Side-chain swaps in a minibinder for a DUF1232 protein

The target is a DUF1232 domain-containing protein from Myxococcota.

Target sequence: MPFEPPSYVASLRACVDGYDGAHREAVLRAPDVFAFFARLFEDPELPTSARPMVSAVLAYFVVPNDVLSEEDLGPFGLLDDLYVAAHVYQLLRRELPGGVLETAWQKRGRAPAKSIRGRPSTLPGDDDDLDEVMALVRSESRAAVGKQGRAALKLAGIA

Starting binder: LRQYQKYATPEIRREARRRFRRLRRRLGDDDEEDVEEMEDMFMGIFAMLVHNGFPEETKENASLVFVKKMIAKRRRRKARQ

Computed backbone of the complex, before any changes:
Amino acid sequence: MPFEPPSYVASLRACVDGYDGAHREAVLRAPDVFAFFARLFEDPELPTSARPMVSAVLAYFVVPNDVLSEEDLGPFGLLDDLYVAAHVYQLLRRELPGGVLETAWQKRGRAPAKSIRGRPSTLPGDDDDLDEVMALVRSESRAAVGKQGRAALKLAGIA
Amino acid sequence: LRQYQKYATPEIRREARRRFRRLRRRLGDDDEEDVEEMEDMFMGIFAMLVHNGFPEETKENASLVFVKKMIAKRRRRKARQ
């Protein structure tokens, strides 16, 4: 079977669908952020030195957390995952060519050619700017889980 | 995530058990309390990683994070006494 990251992304979208609680704007972006890192990891042009950090983000997303787990807190529990992702993004933005990052962002949620029917306009966020989304996620996750986010970096092996 | 335990073939269960035990040894965990429950939960996580086709490097990293969290959770529970 081919690798199917879209299956997990669909689970994340279902998880955040209809969430109207605190930090909603950032929480709703979790599927896009995960898909971005998944596409980045699959990109053969991703430098080998960056692979461990990208893998750590993916790994942290999929593991439940007692305090902020998806089951205990609903979608709010994704904020420590988003904190880790935003931290790693800042490191990658500083060290990688912008084209590698933007390519992964453009591939994040699109099946190839599936939107050729004149883009249904029902996919809000297709034109979202990568740096703007990641800045929002960073600001909101830091406000929500700042201390726990630093502990999450240690668990993920990043700090 | 526990919903993925139904996808755990005998091969996946054997691999999950082997990884769980190896990771406990790597982390120096000698405490046998709740180990069977932790192993069952790990099996669900590992089956999810396999079912969604995550790369081996990600499966290993997520497995390590999960075992670290379970050990820390048990330690916190004991400390509340």

Every structure and every effect on binding here is a computer prediction, not a measurement.

Step 1. Binder Thr58 hydrogen-bonds to target Ser55 and rests against Leu58 and Ala59. Would T58S improve on the starting design?

Prediction: No, it's a lateral change. Serine only grazes target Phe41 and Ser55, while binder Phe66 and Met70 pick up target Val67. Threonine's methyl group seems dispensable. The starting design remains the current lead.

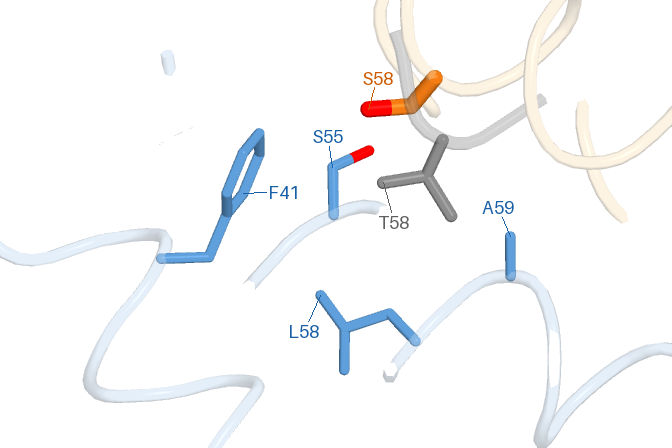
T58S, with the old side chain gray, the new one orange, and target Phe41, Ser55, Leu58 and Ala59 blue. In every panel, a dashed line is a polar contact in that particular model; the description keeps to bonds found in a majority of the models.

Step 2. Binder Thr58 and Ala62 both touch target Ala59. Could you tell me whether T58N with A62E improves affinity?

Prediction: No, affinity drops sharply. The variant has no reliable modelled pose. Burying a charge against the target's nonpolar Ala59 may be costly, though either swap could be responsible.

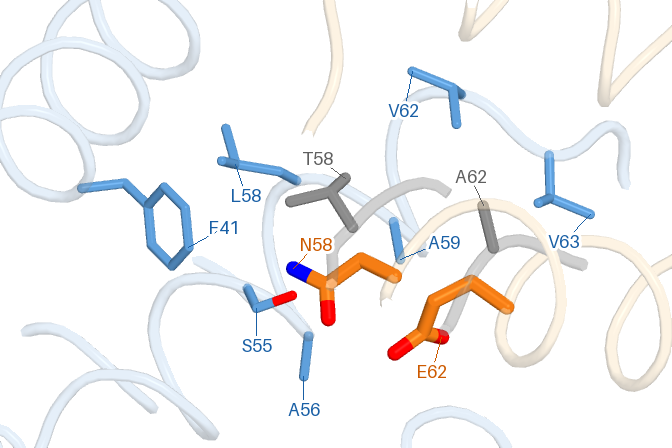
T58N and A62E, overlaid on the earlier pose near target Ser55, Leu58 and Ala59.

Step 3. Binder Asn52 hydrogen-bonds to target Ser7. Binder Lys69 lies along target Tyr60, Val63 and Leu155, bonding to Val63's backbone. Does a variant with N52M and K69H hold on more tightly?

Prediction: Seemingly not; its grip loosens greatly. Both hydrogen bonds may be lost, but the pose is too uncertain to tell.

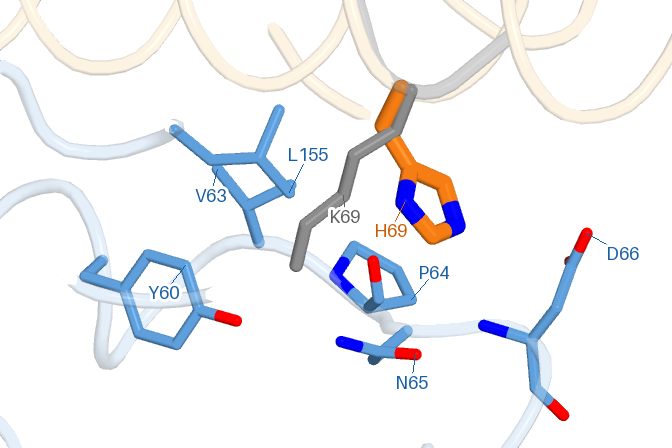
K69H, overlaid on the earlier pose near target Tyr60, Val63 and Leu155.

Step 4. Phe54, in a binder loop, meets target Phe34 and Val62, while binder Ala62 faces target Ala59. Is F54W with A62L worth it?

Prediction: Probably not; binding is expected to fall. No dependable pose emerges. Both swaps add bulk, so crowding is a possible cause.

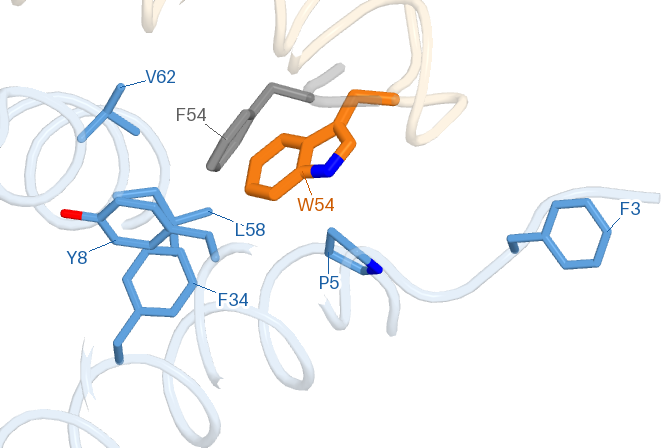
F54W beside target Phe3, Tyr8, Phe34 and Val62.

Step 5. Binder Asn61 hydrogen-bonds to target Ser55, next to where binder Ala62 meets target Ala59. Is N61V with A62I an upgrade or a downgrade?

Prediction: A downgrade. The binder's placement is unclear, but valine cannot make that side-chain bond, and branched isoleucine may hold the helices apart.

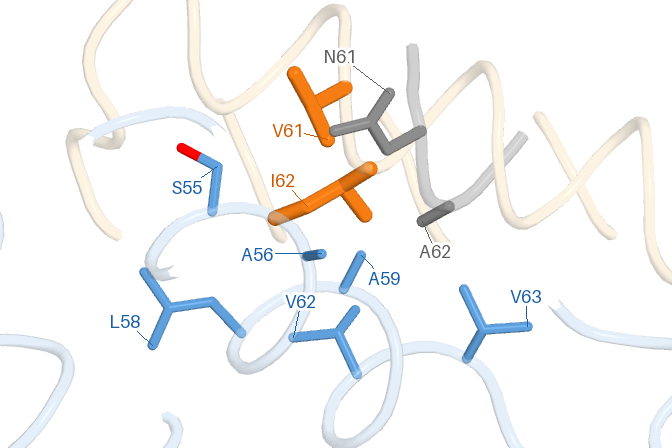
A62I and N61V beside target Ser55, Ala56 and Ala59.

Step 6. Binder Asn52 still bonds to target Ser7, and binder Ala62 still touches target Ala59. Tighter or looser binding after N52Y and A62W?

Prediction: Looser. There is no trustworthy pose to inspect. Every variant that enlarges Ala62 has lost ground, which suggests little room there, although none changes it alone.

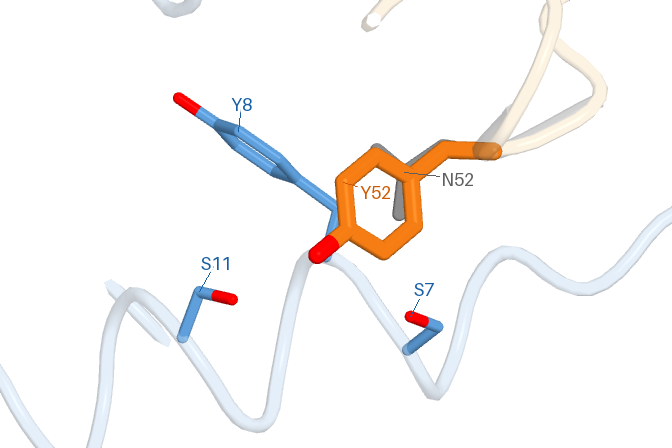
N52Y, overlaid on the earlier pose near target Ser7, Tyr8 and Ser11.

Step 7. On the binder's fourth helix, Asn61 bonds to target Ser55 and Val65 touches target Tyr60 and Val63. Would N61M with V65Q improve on the current lead?

Prediction: Yes, an improvement. Met61 lies against target Ala56 and Ala59. Gln65 contacts target Ala59, Tyr60 and Ala156, and hydrogen-bonds to the backbones of Ala56, Tyr60 and Ala156. Elsewhere, binder Glu57 gains a salt bridge to target Arg51, and binder Gly53 a backbone bond to target Phe3. Added packing and bonding may both help, and the pair carries forward.

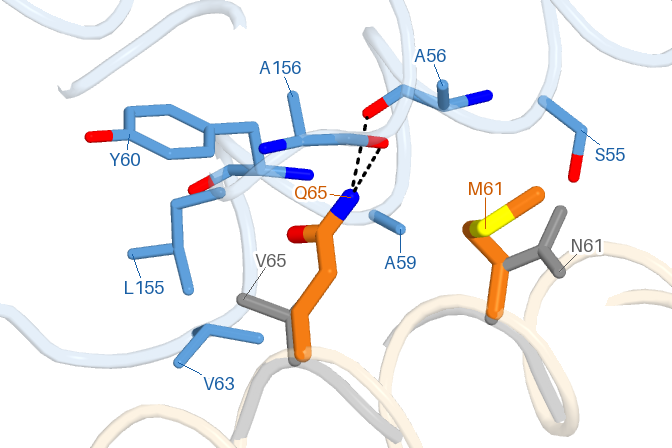
V65Q and N61M beside target Ala56, Ala59, Tyr60 and Ala156.

Step 8. Binder Ala72 makes no lasting contact with the target. Does A72L improve affinity?

Prediction: No, affinity is steady. Leucine finds no partner either, which probably explains why its bulk adds nothing. The Arg51 salt bridge and Phe3 bond to the target drop out without evident cost. The swap is not kept.

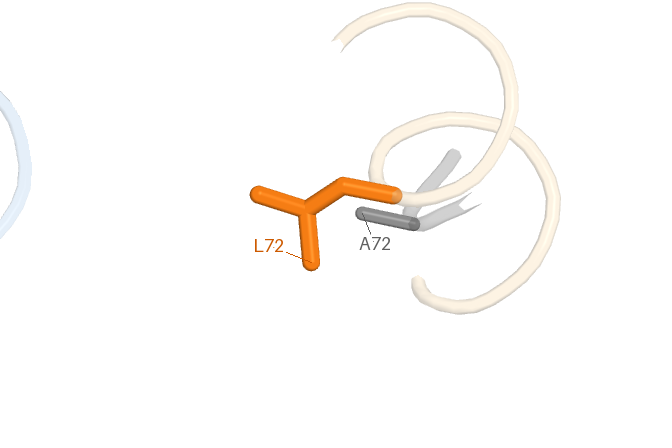
A72L, with no target residue near enough to draw.

Step 9. Binder His51 brushes target Met1, and binder Glu57 contacts target Phe41, Arg51 and Ser55. Binder Thr58 and Ala62 share target Ala59. Does a variant with H51F, E57W, T58V and A62D hold on more tightly?

Prediction: Seemingly not; its grip is far looser. No pose is convincing. Removing the salt bridge or burying aspartate could hurt, but the four swaps cannot be separated.

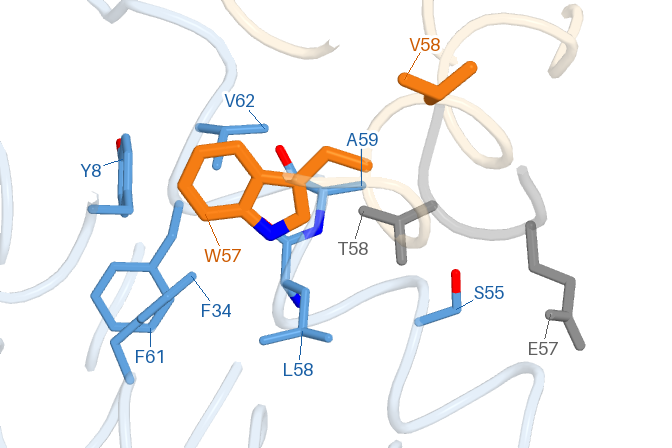
E57W and T58V, overlaid on the earlier pose near target Phe34, Ser55 and Leu58.

Step 10. Binder Asn52 now only skims the target's N-terminal stretch, Met61 and Gln65 keep their step 7 contacts, and Lys69 touches target Val63, Leu68 and Leu155. Is combining N52Y, M61N, Q65I and K69A worth it?

Prediction: Probably, yes. A gain in binding is expected. Tyr52 settles against target Ser7 and Tyr8, and Asn61 regains its bond to target Ser55. Ile65 fits among target Ala59, Tyr60, Val63, Leu155 and Ala156, while Ala69 touches target Leu155. Binder Arg76 also gains a salt bridge to target Glu70. Nonpolar packing may more than repay glutamine's lost bonds, though no swap earns sole credit. All four enter the current lead.

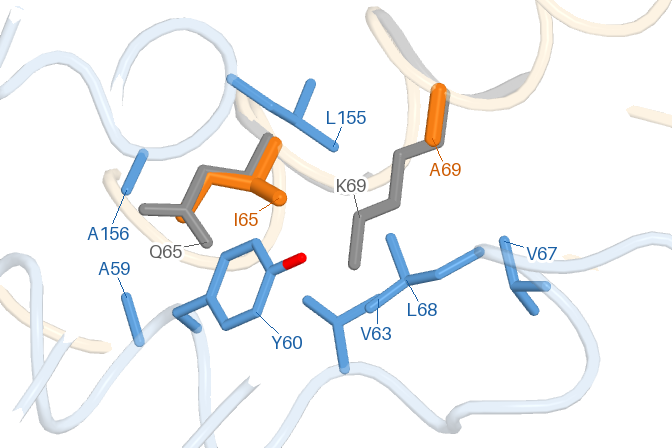
Q65I and K69A beside target Tyr60, Val63, Leu155 and Ala156.

Step 11. Binder Arg76, late in the fourth helix, pairs with target Glu70. Is R76L an upgrade or a downgrade?

Prediction: A large downgrade. The complex cannot be placed with confidence. Leucine offers no positive charge to the acidic Glu70, a plausible reason for the loss.

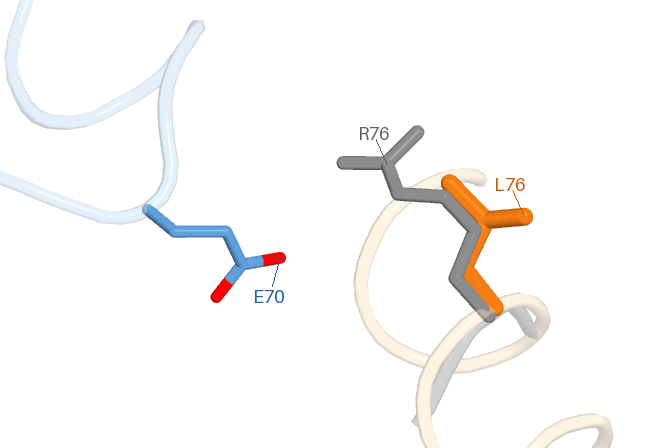
R76L, overlaid on the earlier pose near target Glu70.

Step 12. Binder Leu1 touches target Pro64, and binder Gly53 bonds to target Phe3. Binder Phe54 nestles among target Phe3, Tyr8, Phe34 and Val62, while binder Lys73 bonds to the backbones of target Asp66 and Ser69. Tighter or looser after L1F, G53D, F54S and K73A?

Prediction: Much looser. The pose is unresolved. Taking a ring out of an aromatic cluster is one suspect among several.

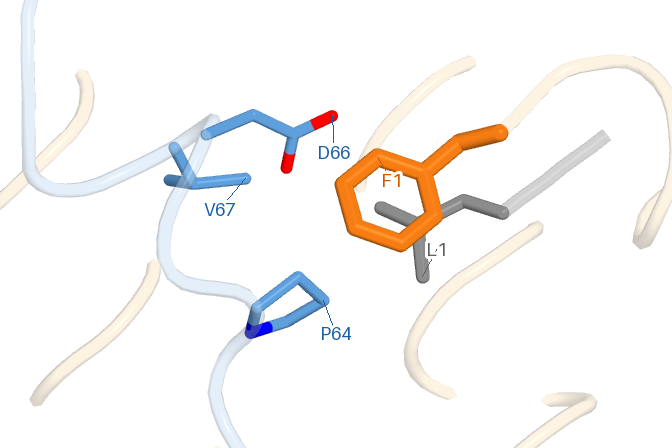
L1F, overlaid on the earlier pose near target Pro64, Asp66 and Val67.

Step 13. Binder Thr58 now touches target Leu58 and Ala59, without its earlier bond to Ser55. Would T58I improve on the current lead?

Prediction: Yes, a large improvement. Ile58 presses against target Phe41, Ser55 and Leu58. A larger nonpolar side chain probably fills this mostly greasy site better than threonine or serine. Valine in step 9 came with three other swaps, so it does not test that idea. Ile58 is kept.

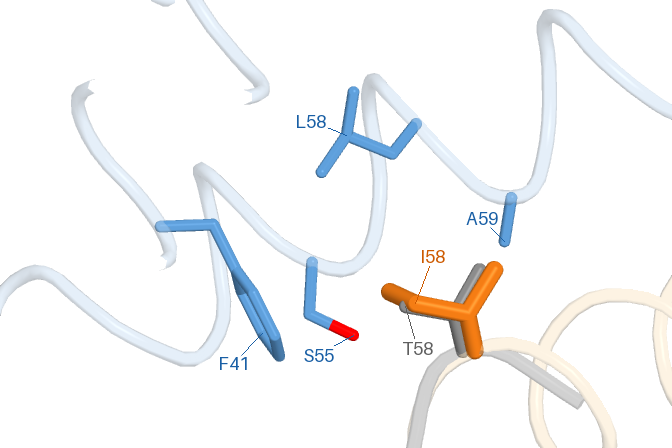
T58I beside target Phe41, Ser55, Leu58 and Ala59.

Step 14. Arg80, near the binder's C-terminus, makes glancing contact with target Glu70. Could you tell me whether R80K improves affinity?

Prediction: No, affinity holds steady. Lysine keeps the charge and has no persistent target contact, so this position appears peripheral. Arg80 stays.

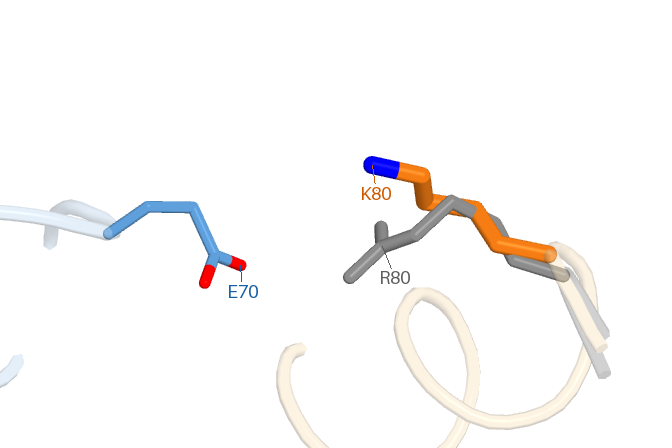
R80K near target Glu70.

Step 15. Binder Ile65 sits among target Ala59, Tyr60, Val63, Leu155 and Ala156. Does the I65Y variant hold on more tightly?

Prediction: Seemingly not; its grip loosens. Tyrosine reaches target Ala56 and bonds to the backbone of Ala156, but loses Val63. Its long, flat ring may suit the site less well than compact isoleucine, despite the added bond.

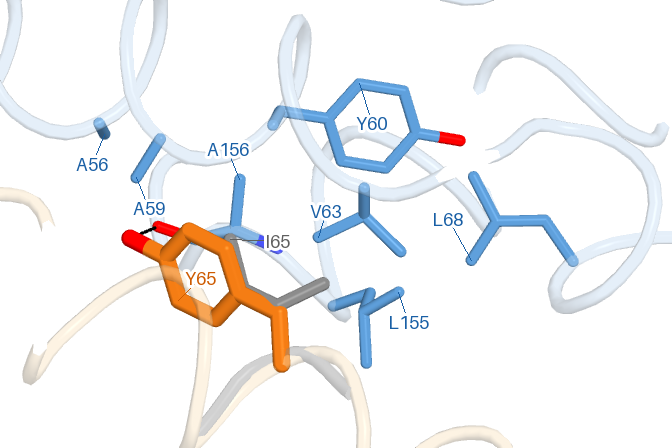
I65Y beside target Ala56, Tyr60, Val63 and Ala156.

Step 16. Ile45, on the binder's third helix, touches target Pro64, and binder Phe54 contacts target Phe3, Tyr8, Phe34 and Val62. Is I45W with F54Y worth it?

Prediction: Probably not; binding is expected to fall steeply. No credible pose results. Tryptophan may crowd target Pro64, or tyrosine may bury a hydroxyl without a partner.

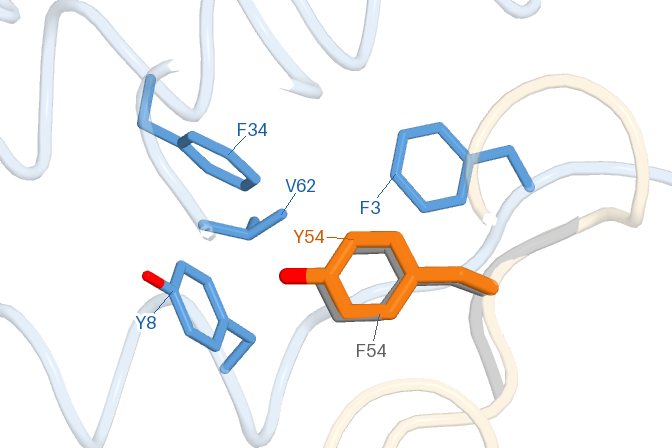
F54Y, overlaid on the earlier pose near target Phe3, Tyr8, Phe34 and Val62.

The best design overall is the step 13 variant, which is predicted to bind far better than the start. It differs from the start by N52Y, T58I, V65I and K69A.

Final binder: LRQYQKYATPEIRREARRRFRRLRRRLGDDDEEDVEEMEDMFMGIFAMLVHYGFPEEIKENASLIFVKAMIAKRRRRKARQ

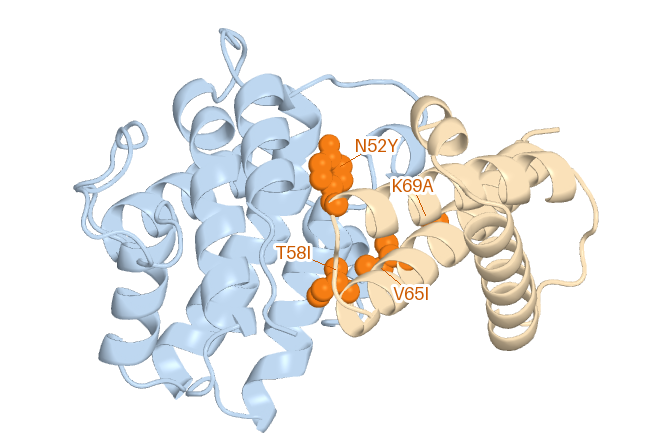
The final complex, with the target pale blue, the binder pale orange and side chains that differ from the start as orange spheres.

The predictions favor a binder that lays well-fitted nonpolar side chains along its fourth helix. The clearest case is isoleucine at binder position 58, against target Phe41 and Leu58. At binder position 65, isoleucine suits the patch around target Tyr60, Val63 and Leu155 better than tyrosine, although glutamine also appears in an improved variant. Binder Tyr52, Asn61 and Ala69 are supported only as a group with Ile65.

The predictions also favor keeping binder Phe54 in the target's aromatic cluster and a small Ala62 opposite target Ala59. Replacing either is best avoided, with the caveat that those losses always involve other swaps too. Binder Arg76 is worth keeping over leucine, even though its salt bridge to target Glu70 is not among the final modelled contacts. The swaps at binder positions 72 and 80, which have little or no target contact, bring no predicted gain.